# Designing a nanobody against a Pedobacter DUF4926 protein

The target is a DUF4926 domain-containing protein from Pedobacter.

Target sequence: MEQLLGTYAQVHPLLNDPAGKQGQIGMITDIDIEGDNVYISFEKGQQALYSSNALFVLKKSDEISTNAISNLQKLSKEDFKTLLEISLKAQSILPINHKTALEMSTTNNAVRAHSQNLLQDKLGLVNNNQVEVEQRPIHRR

Starting nanobody, numbered sequentially rather than by an antibody scheme: QLQLVESGGGLVQAGGSMRLSCAASRNSDIVPDGWHRQAPGKQRELVAKILYSGTIYADSVKGRFTISRDNTKNTVYLQMNSLKVEDTAVYYCAALRRYRLGPYWGQGTQVTVSS

This is the structural model for those sequences.
Amino acid sequence: MEQLLGTYAQVHPLLNDPAGKQGQIGMITDIDIEGDNVYISFEKGQQALYSSNALFVLKKSDEISTNAISNLQKLSKEDFKTLLEISLKAQSILPINHKTALEMSTTNNAVRAHSQNLLQDKLGLVNNNQVEVEQRPIHRR
Amino acid sequence: QLQLVESGGGLVQAGGSMRLSCAASRNSDIVPDGWHRQAPGKQRELVAKILYSGTIYADSVKGRFTISRDNTKNTVYLQMNSLKVEDTAVYYCAALRRYRLGPYWGQGTQVTVSS
Repeated sequence: MEQLLGTYAQVHPLLNDPAGKQGQIGMITDIDIEGDNVYISFEKGQQALYSSNALFVLKKSDEISTNAISNLQKLSKEDFKTLLEISLKAQSILPINHKTALEMSTTNNAVRAHSQNLLQDKLGLVNNNQVEVEQRPIHRR
Repeated sequence: QLQLVESGGGLVQAGGSMRLSCAASRNSDIVPDGWHRQAPGKQRELVAKILYSGTIYADSVKGRFTISRDNTKNTVYLQMNSLKVEDTAVYYCAALRRYRLGPYWGQGTQVTVSS
């Protein structure tokens, strides 16, 4: 849990988000596990609370590399290289490298699927909250 | 308003104590998380913030003020001890709302510390 503070999350790209931050990346500044409230800070001092199933975070670096290797024949060469680069940056202790890795993880659906988790799943929380998402796929033209 | 109720405040002599409270409805999507203050002619400044990972205090109030939370009442409290004249200000509760950009502010509570 404290390992997540000061790291970054992407607001679910398909979230029907009244704050209008869907798909954007912000910093995790606090997590209330019991209440399922995740504090996200954006630029210009903007802040909001999200439930953990409204946020995507990076997988652990070894999980990303393992997923890339296990799916080598299903991935393009470029996506495979991108996943390995994300895994490398995710090993860094520097927050800017973690942010860059998360930005790279949003490149396309294949990269995202192998490099991100819902925060709820990473925390092992029971899904007691419902979030409203659009029905269309998140990848864009 | 109905979503954020501030209480406490008023006049107190220097060296005295006072407790402010800020409540949101239980099970509301509003989460109070701190206090700011604004003295006449000055900008609003952070006094205390309560995070689930810890607390933050302005240097000017450390050791004298204590912020706490009662989750069953969705309420935060600011216990102010050893009050000084320079603590005179309007104190604003700060809160966040789930899926809304914040911060949100209470109406403000005057605290006046007389010498």

Every structure and binding outcome here comes from computation, not from experiment.

## Step 1

Would the nanobody substitutions L96->M + R98->K + R100->Y make a stronger or a weaker candidate?

Stronger, by prediction. The starting design has no reliable placement on the target, but now all three CDR3 residues find partners. M96 lies against target Y39, Q47, A48 and L49. K98 hydrogen-bonds to target N37, S51 and the D36 backbone, and rests along L49, Y50 and S51. Y100 meets target P18 and R141. No substitution can be credited alone, and all three enter the parent sequence, the best design so far.

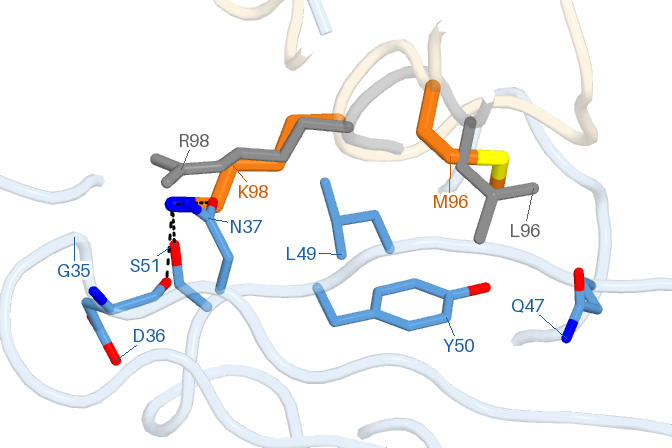
R98->K and L96->M near target D36, N37, Q47, L49, Y50 and S51, with old side chains gray, new ones orange and target residues blue. The close-ups each come from a single predicted structure, whose polar contacts are dashed; the discussion ignores those that don't recur across predictions.

## Step 2

Is R97->I affinity-enhancing, affinity-reducing or neutral?

Affinity-enhancing in the model, so it joins the parent sequence. Neither arginine nor isoleucine keeps a steady hold on the target from this CDR3 position. Nanobody L101 gains a contact with target K21, which may reflect a shift in the loop.

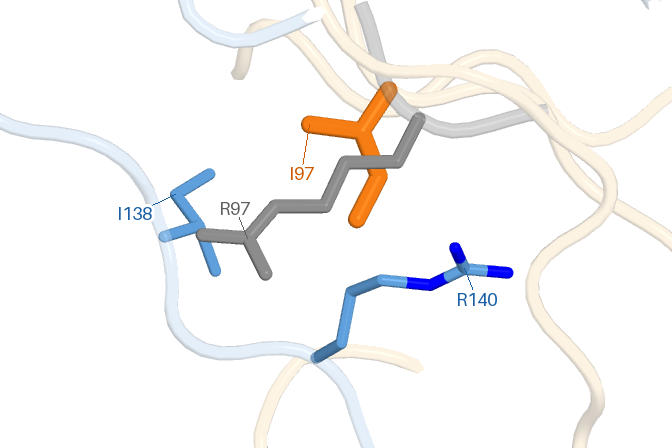
R97->I, with target I138 and R140.

## Step 3

Does S28->P + Y52->K make the nanobody a weaker binder?

No, a stronger one is predicted, and both substitutions are kept. Position 28 in CDR1 has no lasting target contact either way. In CDR2, K52 retains the backbone hydrogen bond to target D30 and the packing against I31 and D32. It gives up tyrosine's hydrogen bond to D32 and packing against D30 and Y39, while nanobody L51 now reaches target Y39. Lysine's charge may suit this acidic strand, or proline may stiffen CDR1.

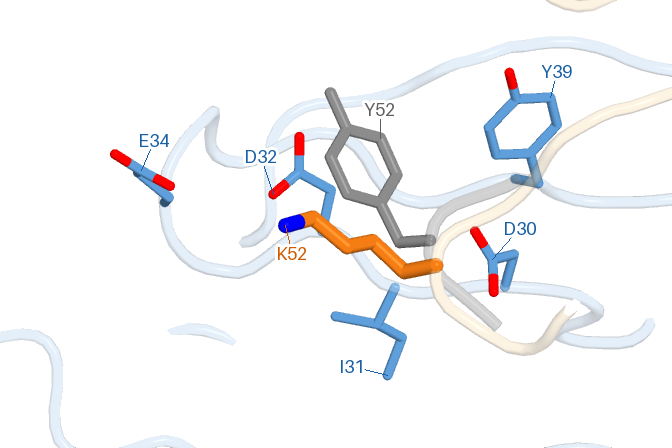
Y52->K, with target D30, I31, D32, E34 and Y39.

## Step 4

Is G54->S + M96->L predicted to improve on the parent sequence?

No, it is a large setback and is dropped. The nanobody no longer docks convincingly. G54 in CDR2 has no stable target contact in the parent, whereas M96 touches target Y39 and the Q47 to L49 strand. Branched leucine may fit there less well than flexible methionine, though losing glycine could also strain CDR2.

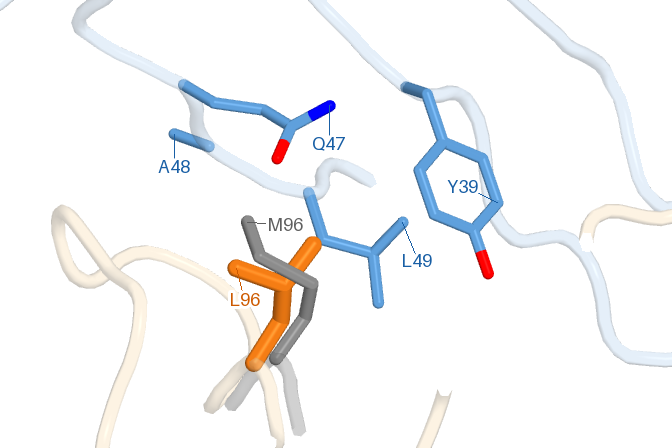
M96->L, with target Y39, Q47, A48 and L49.

## Step 5

Would I regret ordering D29->L + Y100->I?

Probably, since predicted binding is far worse, and the parent sequence stays. Position 29 in CDR1 has no regular target partner before or after. Y100 rests on target P18, but isoleucine only grazes A19, Q47 and A48, and nanobody K98 loses its contact with target Y50. Aromatic rings stack well on proline, so the missing ring may account for part of the loss.

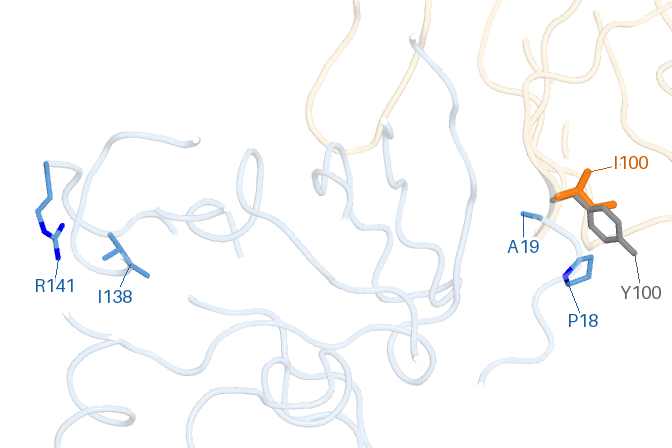
Y100->I, with target P18, A19, I138 and R141.

## Step 6

Would S53->H + M96->K + K98->S give a stronger or a weaker candidate?

Much weaker, the prediction says, and it is discarded. No dependable binding arrangement remains. In the parent, S53 in CDR2 hydrogen-bonds to target D30, M96 covers the patch around target Y39 and L49, and K98 reaches target D36, N37 and S51. Added bulk at 53, charge at 96 or shorter reach at 98 could each be responsible.

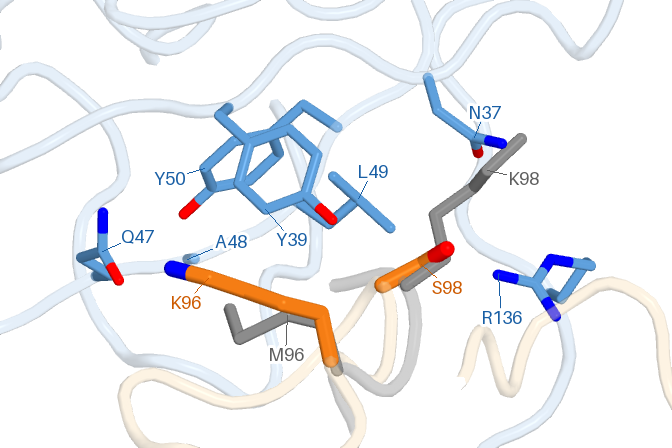
K98->S and M96->K laid onto the parent's pose, with target N37, Y39, Q47, A48, L49 and Y50.

## Step 7

Does P28->S + K52->Y + K98->R enhance affinity, reduce it or leave it alone?

It sharply reduces predicted affinity and is not kept. Position 28 still makes no steady contact, and Y52 preserves the contacts with target D30, I31 and D32. R98 bonds to target N37 and the G35 and D36 backbone, but lacks lysine's bond to S51 and packing against L49 and Y50. Positive charge alone seems insufficient at 98, although this variant also undoes step 3.

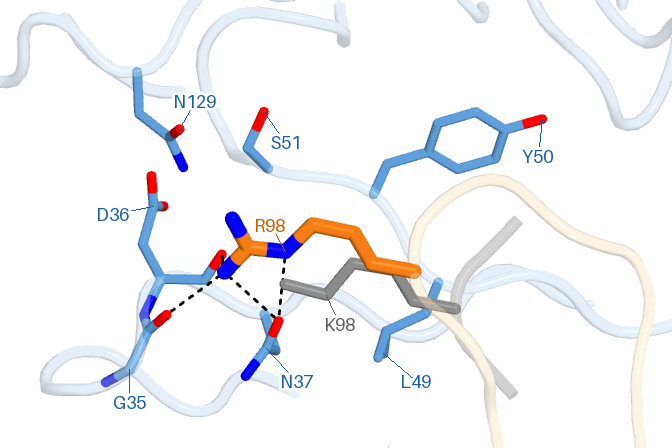
K98->R, with target G35, D36, N37, L49, Y50 and S51.

## Step 8

Does K52->F + M96->L weaken binding?

Yes, greatly in the model, so the parent sequence stands. F52 keeps the backbone bond to target D30 and contact with D32, but loses I31. L96 holds target Y39 and L49 but misses Q47 and A48. Nanobody D33 and L51 also let go of target Y39, and nanobody K98 of target Y50, suggesting a wider loosening that either substitution could cause.

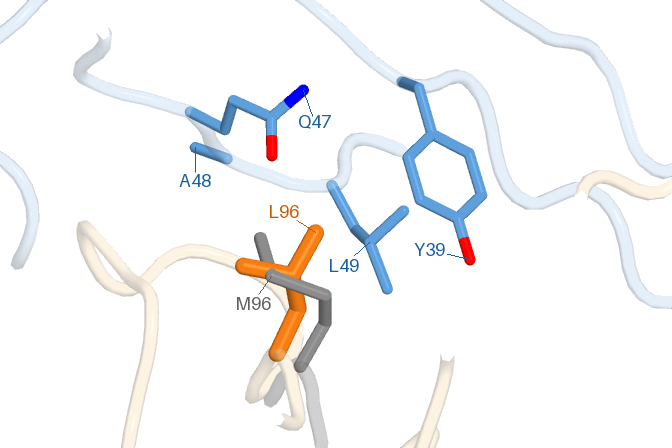
M96->L, with target Y39, Q47, A48 and L49.

## Step 9

Is N27->Y + L51->V expected to be an improvement?

No, it fares far worse and is set aside. Position 27 in CDR1 has no persistent target contact in either form, and V51 in CDR2 touches target D30 and Y39 just as leucine does. The contacts do not explain this result.

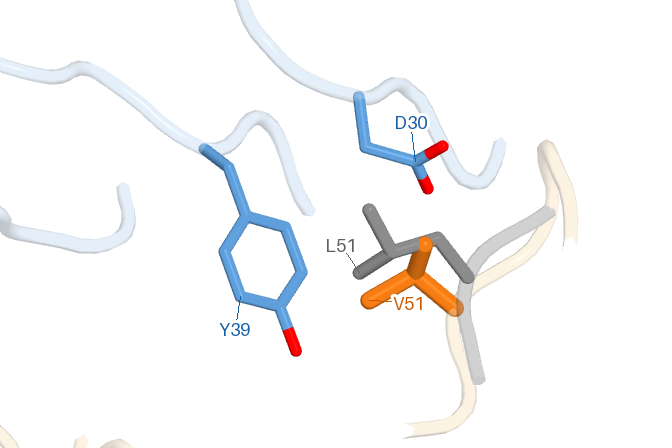
L51->V, with target D30 and Y39.

## Step 10

Is K52->Y + M96->L something I'd regret ordering?

Probably, as computed binding falls steeply, and neither substitution is kept. The parent grips target D30 to D32 through K52, and target Y39 and Q47 to L49 through M96, but the variant finds no trustworthy pose. Y52 allows docking in steps 1, 2 and 7, while L96 also features in the losses of steps 4 and 8. That casts suspicion on leucine without isolating it.

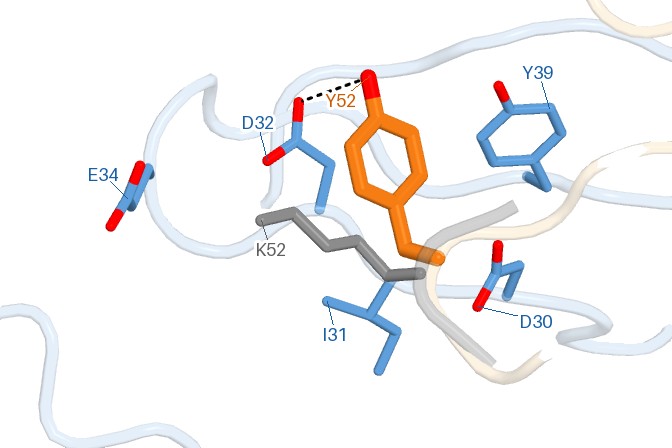
K52->Y, with target D30, I31, D32, E34 and Y39.

## Step 11

Would I56->S be a stronger or a weaker candidate?

Stronger, according to the model, and it becomes the parent sequence. Neither residue at this CDR2 position consistently touches the target, so the contacts offer no explanation.

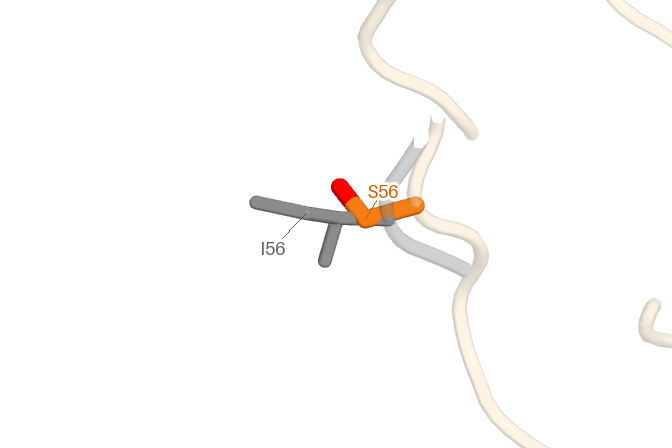
I56->S, with no target residue near enough to draw.

## Step 12

How should K98->T + L101->M be classed for affinity?

As strongly affinity-reducing in the prediction, so it is rejected. In the parent, K98 bonds to target D36, N37 and S51, and L101 in CDR3 lies against target A19 and Q46. The variant cannot be placed with confidence. Threonine is probably too short to replace lysine, though methionine may contribute.

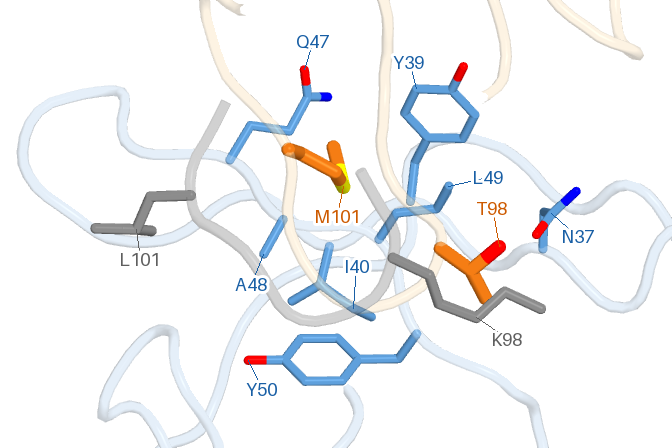
L101->M and K98->T laid onto the parent's pose, with target N37, Y39, Q47, A48, L49 and Y50.

## Step 13

Does K52->N + M96->H make a weaker binder?

Yes, a far weaker one by prediction, and the parent sequence is unchanged. N52 keeps lysine's contacts and adds a hydrogen bond to the target's I31 backbone. H96 retains target Y39 and L49, but trades packing against Q47 and A48 for a hydrogen bond to Q47. The new bonds apparently fail to repay the lost charge, the lost nonpolar packing, or both.

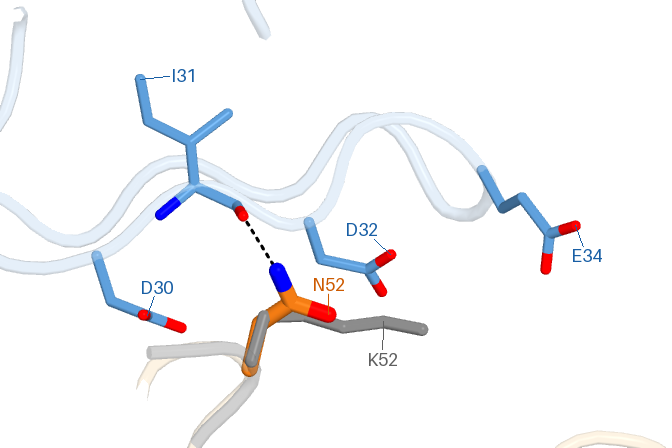
K52->N, with target D30, I31, D32 and E34.

## Step 14

Is V31->M predicted to beat the parent sequence?

No, it falls far behind, so valine stays. In CDR1, V31 touches target L49, and methionine reaches N37 as well. Nanobody K98 gains packing against target S51, but nanobody K52, K98 and Y99 lose target I31, Y50 and L15, respectively. The longer side chain seems to nudge the other loops out of place.

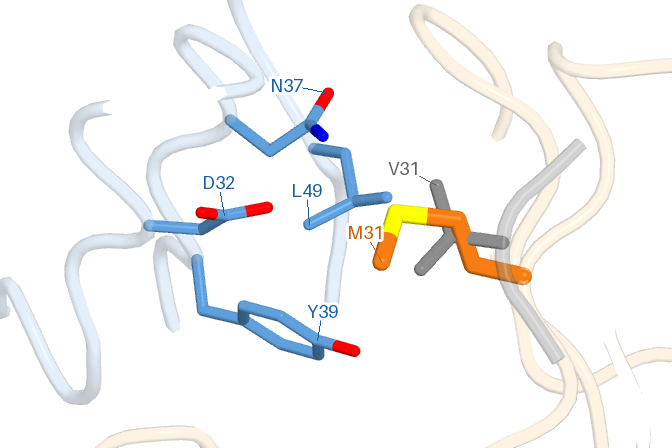
V31->M, with target D32, N37, Y39 and L49.

## Step 15

Would I be sorry to order L51->N + S53->H + Y100->V?

Probably, because expected binding is much worse, and the variant is dropped. It has no credible pose. In the parent, L51 sits against target D30 and Y39, S53 bonds to target D30, and Y100 covers target P18. Polarity at 51, bulk at 53 or the lost ring at 100 could each disturb that fit.

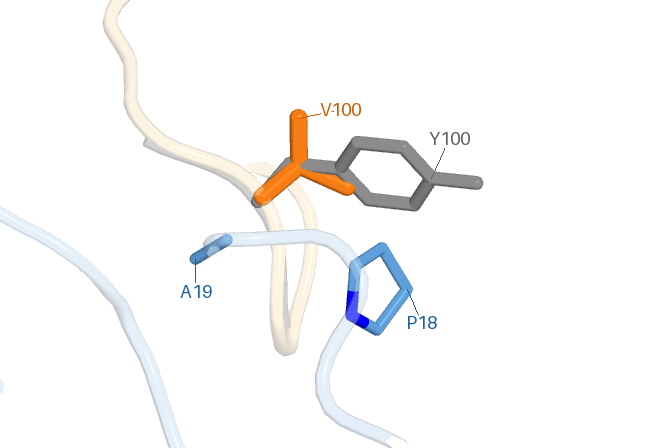
Y100->V, with target P18 and A19.

## What does this target want from a binder?

The best design comes from step 11 and is predicted to bind far better than the start, with a confidently modelled interface. It carries S28->P + Y52->K + I56->S + L96->M + R97->I + R98->K + R100->Y.

Final sequence: QLQLVESGGGLVQAGGSMRLSCAASRNPDIVPDGWHRQAPGKQRELVAKILKSGTSYADSVKGRFTISRDNTKNTVYLQMNSLKVEDTAVYYCAAMIKYYLGPYWGQGTQVTVSS

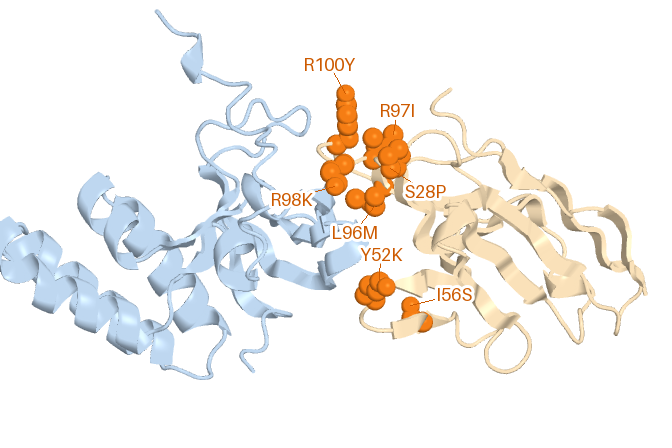
The final complex, with the target pale blue, the nanobody pale orange and side chains that differ from the start as orange spheres.

The predictions favor a CDR3 that runs along the target's Q46 to Y50 strand. Nanobody Y99 pairs its backbone with target A19 and L49, and G102 does so with target Q47. Y99 also packs against target L15, P18 and Y50 and bonds to S51. Around these unvaried residues, the favored side chains are flexible, nonpolar methionine at 96, lysine at 98 for both hydrogen bonding and packing, an aromatic ring at 100 and leucine at 101.

Against the target's acidic D30 to D32 stretch, the predictions favor nonpolar L51, positive K52 and small, polar S53 in CDR2. In CDR1, compact V31 meets target L49, and D33 bonds to target Y39. Nanobody I97 and S56 each help without steady target contact.

The clearest thing to avoid is methionine at 31, which lowers predicted binding on its own. Replacing M96, K98, Y100, L51 or S53 also fares badly, though always alongside other substitutions. A new contact or hydrogen bond does not appear to pay here when it costs existing packing.